# A nanobody against a Mor transcription activator domain-containing protein

The target is a Mor transcription activator domain-containing protein from Bacillota.

Target sequence: MKYSKADKVLPIEIVEIIQQYIDGEYLYIPRKVGKEKSWGEKSGTRNMLDVRNKDIYSKYLKGATIMELSSEFYLSDKSIRRIICEQKKKCSNST

Starting nanobody, numbered sequentially along the chain: QVQLVESGGGLVQAGGSLRLSCAASGYTSSILIMGWFRQAPGKEREGVAAMALSGGSILYADSVKGRFTISRDKGKNTVYLQMDSLKPEDTATYYCAALARRGGGFEFLQWGQGTQVTVSS

This is the structural model for those sequences.
Amino acid sequence: MKYSKADKVLPIEIVEIIQQYIDGEYLYIPRKVGKEKSWGEKSGTRNMLDVRNKDIYSKYLKGATIMELSSEFYLSDKSIRRIICEQKKKCSNST
Amino acid sequence: QVQLVESGGGLVQAGGSLRLSCAASGYTSSILIMGWFRQAPGKEREGVAAMALSGGSILYADSVKGRFTISRDKGKNTVYLQMDSLKPEDTATYYCAALARRGGGFEFLQWGQGTQVTVSS
Repeated sequence: MKYSKADKVLPIEIVEIIQQYIDGEYLYIPRKVGKEKSWGEKSGTRNMLDVRNKDIYSKYLKGATIMELSSEFYLSDKSIRRIICEQKKKCSNST
Repeated sequence: QVQLVESGGGLVQAGGSLRLSCAASGYTSSILIMGWFRQAPGKEREGVAAMALSGGSILYADSVKGRFTISRDKGKNTVYLQMDSLKPEDTATYYCAALARRGGGFEFLQWGQGTQVTVSS
């Protein structure tokens, strides 16, 4: 499970507001509701990462191992497994 | 460091064709993905097409599928955008972009200067 410290990723003013509701605990922040965009509407980095992730999955289907993909794309084994799982959902479920 | 130079833009009548080229130079072994974006006056920049250089995976914007084709020269870091059946709505500045690794494995997005495409009716 990925863990990020709030003060590392958020302005202090936002952390202080969050602390009014939850303090000293782990918080899952879901993706924005109602913000699903087509590929062309995404930000530039997101457009490119989507192509990278499609390429990872394509190579996986052709027999590349997790270790080979991890080395080629400079990603952890866990990240490669997560990407493959998400790509399978896109192929199996349209949502 | 990666540098991108676009070429091939111009003025064309609706229904016509253009081919854009993007030549990458510098530390090109770091490039993972190359692609094309466009921005019309008063609109947000949007992705047009992109491809992975290693595995060849491609994504297109829905608005250009079937009309535009991204391709590359084998063994070179040049990508092309073949634009057929052009419409006035395709009028925009077209930018080449590359997702590249920097030292330490961090990714960054590099942009070209852009080339103008104008489609008259």

All structures and binding outcomes here are predictions from modelled complexes, not measurements.

## CDR1 and CDR2 beside the target's M48 and D55

Step 1 makes G35E in CDR1, and the variant is predicted to perform far worse than the starting sequence, our first working design. The binder's G35 only grazes target M48, and with glutamate there the complex cannot be modelled reliably. A long, charged side chain probably fits poorly so near a nonpolar methionine.

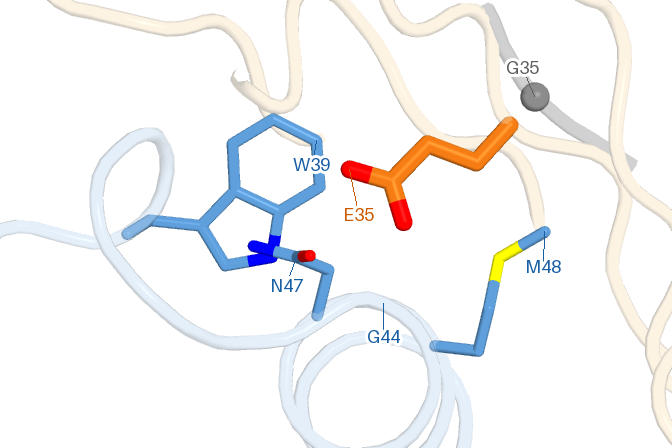
G35E laid onto the earlier pose, with the old residue gray, the new one orange and target W39, G44, N47 and M48 blue. These views use one predicted model apiece and draw its polar contacts as dashes; the description keeps to bonds found in a majority of the models.

Step 2 makes A52S in CDR2, and the predicted strength of binding persists. Alanine rests against target D55, and serine keeps that contact while adding a hydrogen bond. Meanwhile, binder S54 loses its hydrogen bonds to target K59 and E72, so gain and loss may cancel. The working design keeps A52.

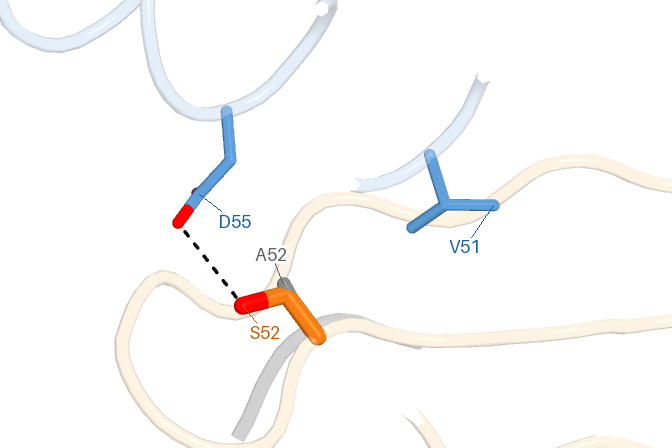
A52S with target V51 and D55.

Step 3 makes L59D in CDR2, and affinity is estimated to be lower than the working design's. Leucine lies against target W39, D50, V51 and K54, whereas the aspartate variant has no dependable pose. Aspartate likely gives up hydrophobic packing and brings a negative charge near target D50. L59 stays.

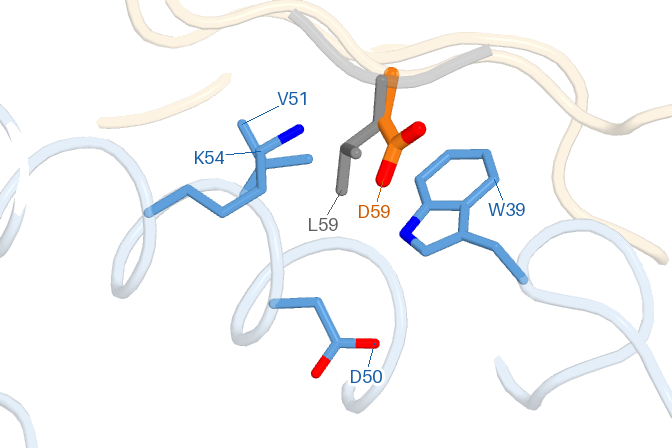
L59D with target W39, D50, V51 and K54.

## CDR3 and the surface around the target's R52

Step 4 makes E107Y in CDR3, which is likely beneficial for binding. Glutamate forms a salt bridge with target R52. Tyrosine hydrogen-bonds to that arginine, packs against it and target L49, and makes another hydrogen bond to the backbone of target F73. A broad ring with a polar tip seems to suit this mixed surface better than a charge alone. Y107 joins the working design.

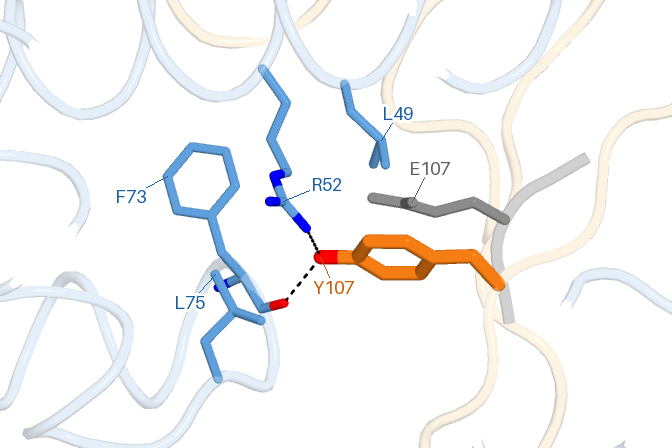
E107Y with target L49, R52, F73 and L75.

Step 5 makes R102Y in CDR3, and binding is expected to stay level with the working design. Neither side chain keeps a lasting contact with the target, which may be why such different chemistry matters so little. R102 stays.

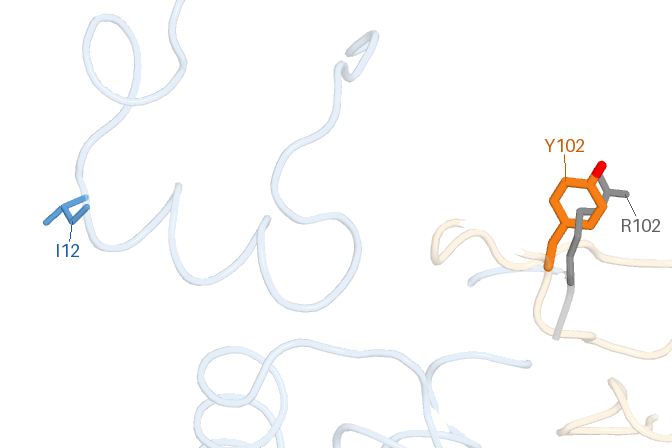
R102Y with target I12.

## The CDR2 turn and the flanking loops

Step 6 combines G55N in CDR2 with L109N in CDR3, and the variant is predicted to perform far worse. Beforehand, binder G55 hydrogen-bonds through its backbone to target D55, and binder L109 covers target G44 and M48. Afterward, no trustworthy pose emerges. Losing either a flexible glycine or a hydrophobic contact could be responsible, and neither substitution is kept.

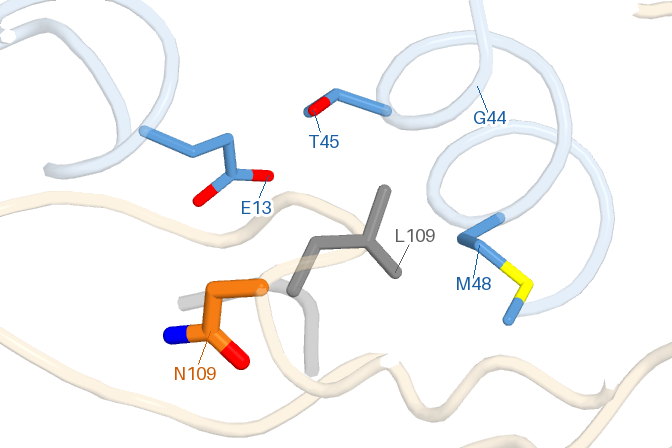
L109N laid onto the earlier pose, with target E13, G44, T45 and M48.

Step 7 combines G56S and S57N in CDR2, and the predicted strength of binding shrinks sharply. Binder position 56 loses its faint touch on target D55. Like serine, N57 packs against target K54 and D55 and hydrogen-bonds to D55, but it lacks serine's backbone bond.

The backbone bonds from binder G55 to target D55 and from binder I58 to target K54 also disappear, although binder S54 gains a bond to D55. Together the substitutions appear to distort a loop that grips with its main chain, and both are dropped.

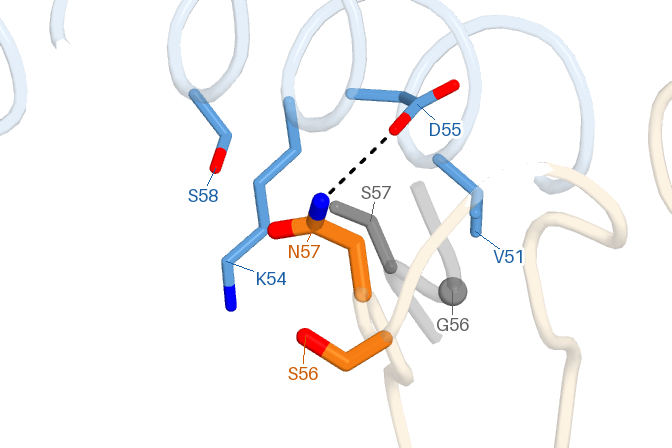
G56S and S57N with target V51, K54, D55 and S58.

Step 8 makes L32Y in CDR1, and affinity is estimated to be lower than the working design's. Leucine has no consistent partner, while tyrosine reaches target R52 and F73. However, binder G55 and S57 lose their backbone bonds to target D55, and binder Y107 loses its hydrogen bond to target R52. In this setting the new packing apparently fails to cover the losses, so L32 stays.

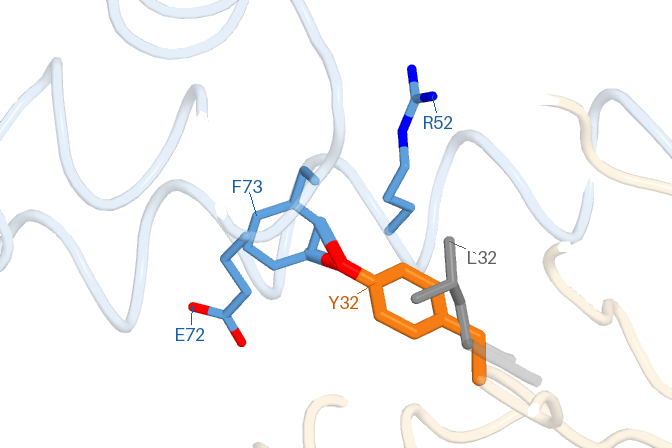
L32Y with target R52, E72 and F73.

Step 9 combines G55K in CDR2 with Y107R in CDR3, a pair that is likely very detrimental to binding. The old residues supply a backbone bond to target D55 and contacts with target L49, R52 and F73, and the variant cannot be placed with confidence. Arginine may be repelled by target R52, and lysine may strain the turn, but the effects cannot be separated. Both are dropped.

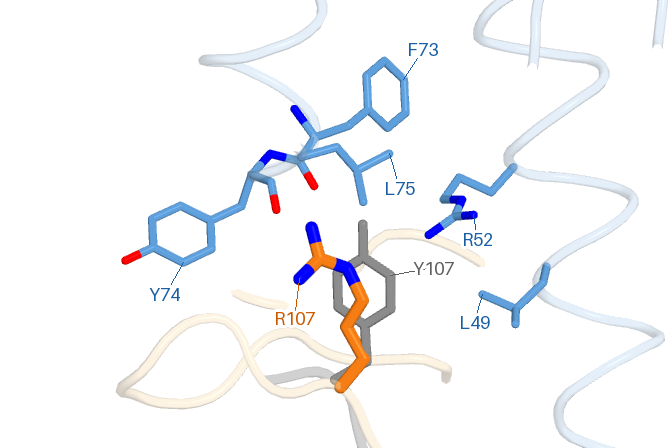
Y107R laid onto the earlier pose, with target L49, R52, F73, Y74 and L75.

Step 10 combines G105A and Y107R in CDR3, and binding is expected to decrease greatly. Binder G105 only brushes target Y74, while Y107 is well engaged, and again the variant's pose is uncertain. Y107R, shared with the previous step, is the natural suspect, though each pair also replaces a glycine. The working design is unchanged.

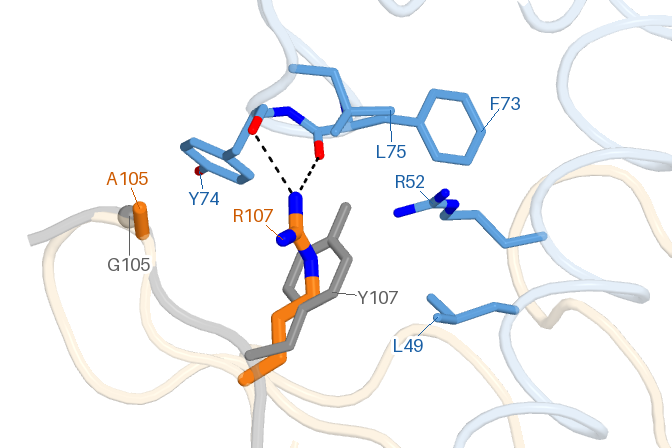
G105A and Y107R with target L49, R52, F73, Y74 and L75.

## Along the target helix that carries M48

Step 11 combines I33V in CDR1 with F106L in CDR3, and the variant is predicted to perform better than the working design. Valine, one carbon smaller, meets target M48, V51 and R52 just as isoleucine does. Neither residue at binder position 106 holds a steady contact. The contacts do not explain the gain, and both substitutions are carried forward with neither credited alone.

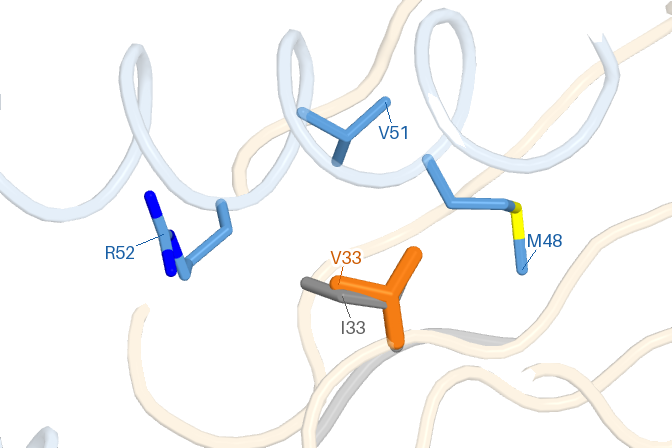
I33V with target M48, V51 and R52.

Step 12 makes G55I in CDR2, and the predicted strength of binding shrinks greatly. Yet isoleucine keeps the backbone bond to target D55 and adds packing against target D55, S58 and K59, while binder A52 newly meets target V51. Extra contact is clearly no guarantee of improvement. The turn may need a backbone shape that glycine adopts easily and a branched residue resists. G55 stays.

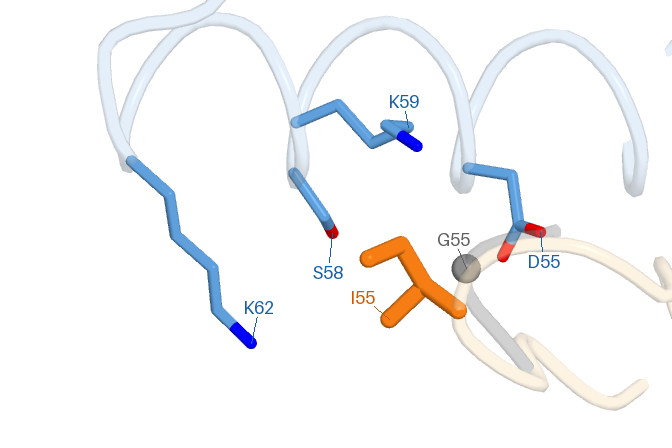
G55I with target D55, S58, K59 and K62, the old binder laid onto the new pose.

Step 13 makes L99G in CDR3, and affinity is estimated to be far lower than the working design's. Leucine sits against target M48 and L49, and without it no reliable complex is found. Glycine probably leaves a gap in this hydrophobic patch and may also loosen the loop. L99 stays.

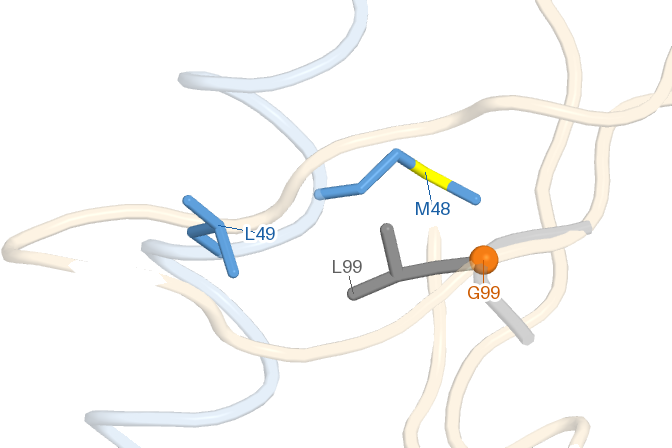
L99G laid onto the earlier pose, with target M48 and L49.

Step 14 combines L32F in CDR1 with L109R in CDR3, which is likely very detrimental to binding. Phenylalanine gives the previously unengaged position 32 contacts with target F73 and Y74. Arginine still meets target M48, but trades target G44 for packing and a hydrogen bond with T45. Binder A97 also reaches target M48, and binder R101 bonds to the backbone of target Y74.

Against this, binder Y107 loses its bond to target R52. In the binder's framework, F37 leaves target N47 and G47 loses its backbone bond to target G40. These losses suggest that the pair shifts how the nanobody sits, and neither substitution is kept.

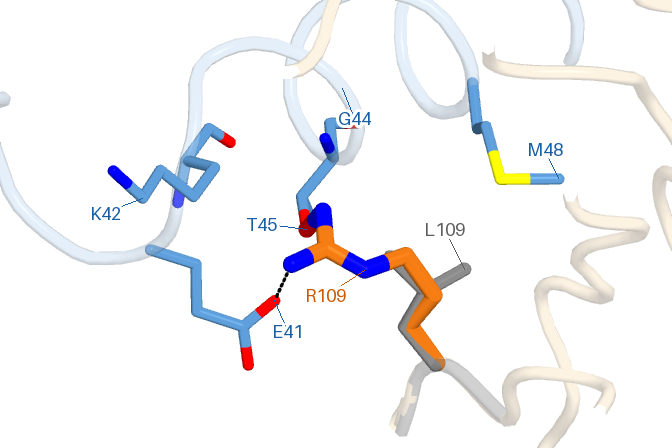
L109R with target E41, K42, G44, T45 and M48, the old binder laid onto the new pose.

## Around the target's E72 and the interface rim

Step 15 makes L32Y again, now alongside V33 and L106, and binding is expected to increase. Where leucine has no stable contact, tyrosine packs against target F73 and hydrogen-bonds to the backbone of target E72. Binder Y107 loses its bond to target R52, as in step 8, but this time the CDR2 backbone bonds survive, and binder L99 gains contact with R52.

The smaller neighbour at position 33 may let the ring settle differently, though F106L could also contribute. Y32 joins the working design, showing that a substitution's value can depend on its surroundings.

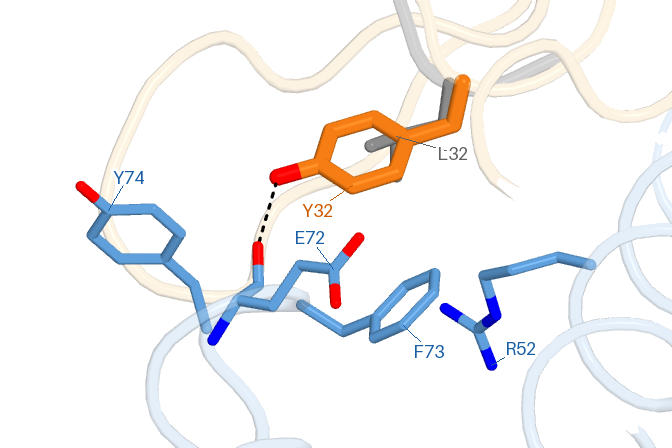
L32Y with target R52, E72, F73 and Y74.

Step 16 combines S54N in CDR2 with G103R in CDR3, and the variant is predicted to perform worse. Serine hydrogen-bonds to target K59 and E72, asparagine only to E72, and binder G56 loses a backbone bond to target D55. Binder position 103 has no regular partner before or after. The contacts hint at a disturbed CDR2 turn, and both substitutions are dropped.

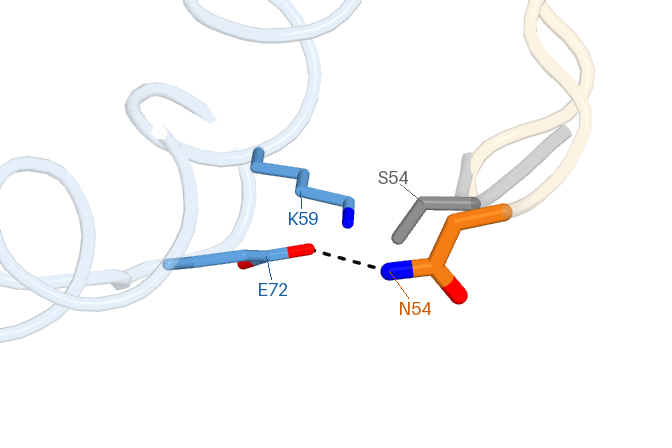
S54N with target K59 and E72, the old binder laid onto the new pose.

Step 17 makes G103R alone, and the predicted strength of binding persists. Neither glycine nor arginine steadily engages the target, and G103 stays. The result points to S54N as the likely cost in step 16. Because step 2 loses the S54 bonds with no net penalty, asparagine's fit in the turn may matter more than the missing bond to target K59.

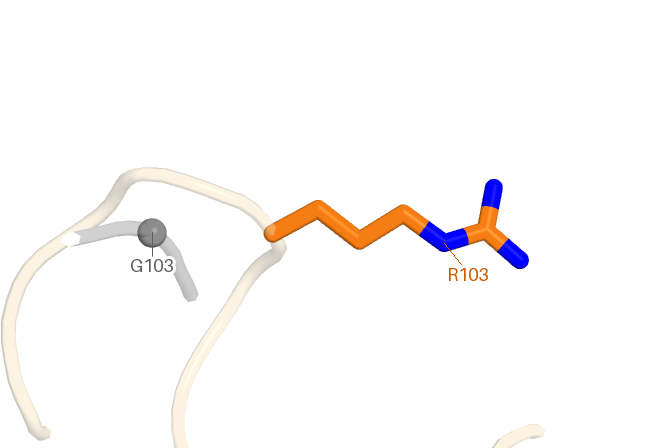
G103R, with no target residue close enough to be drawn.

Step 18 combines I58T in CDR2 with R102Y in CDR3, which is likely neutral for binding. Binder position 58 bonds to target K54 through its backbone, and threonine preserves that bond. Position 102 remains unengaged, and binder L99 loses contact with target R52 at no evident cost. Neither substitution is kept.

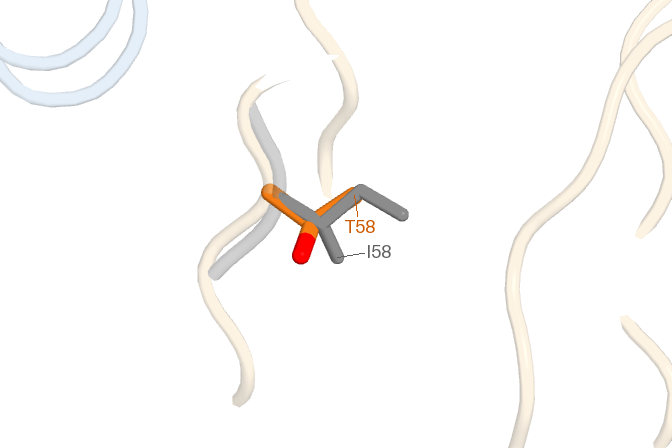
I58T, with no target residue close enough to be drawn.

## The whole interface

The best design carries L32Y, I33V, F106L and E107Y. It is predicted to bind far better than the starting nanobody, and its interface is modelled with confidence.

Final sequence: QVQLVESGGGLVQAGGSLRLSCAASGYTSSIYVMGWFRQAPGKEREGVAAMALSGGSILYADSVKGRFTISRDKGKNTVYLQMDSLKPEDTATYYCAALARRGGGLYFLQWGQGTQVTVSS

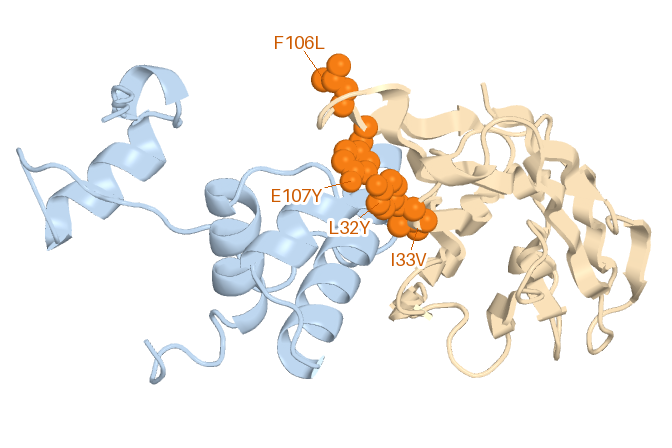
The final complex, with the target pale blue, the binder pale orange and the side chains that differ from the start as orange spheres.

The predictions favor nonpolar side chains along the target helix: binder V33, F37, L99 and L109 around target M48, and binder A50 and L59 against target W39. They also favor a compact CDR2 turn, with binder S54, G55, G56 and S57 offering backbone and hydroxyl hydrogen bonds to target D55, K59 and E72. Near target F73 they favor tyrosines that both pack and bond to the target's backbone, at binder position 107 and, once V33 and L106 are present, at position 32.

Binder positions 58, 102 and 103 tolerate the substitutions tried but gain nothing from them. The predictions argue against acidic residues at binder positions 35 and 59, removing the side chain at 99 and enlarging the CDR2 turn, especially at G55. Polar or charged residues at 109 and arginine at 107 also look unfavorable, although that evidence comes only from paired substitutions.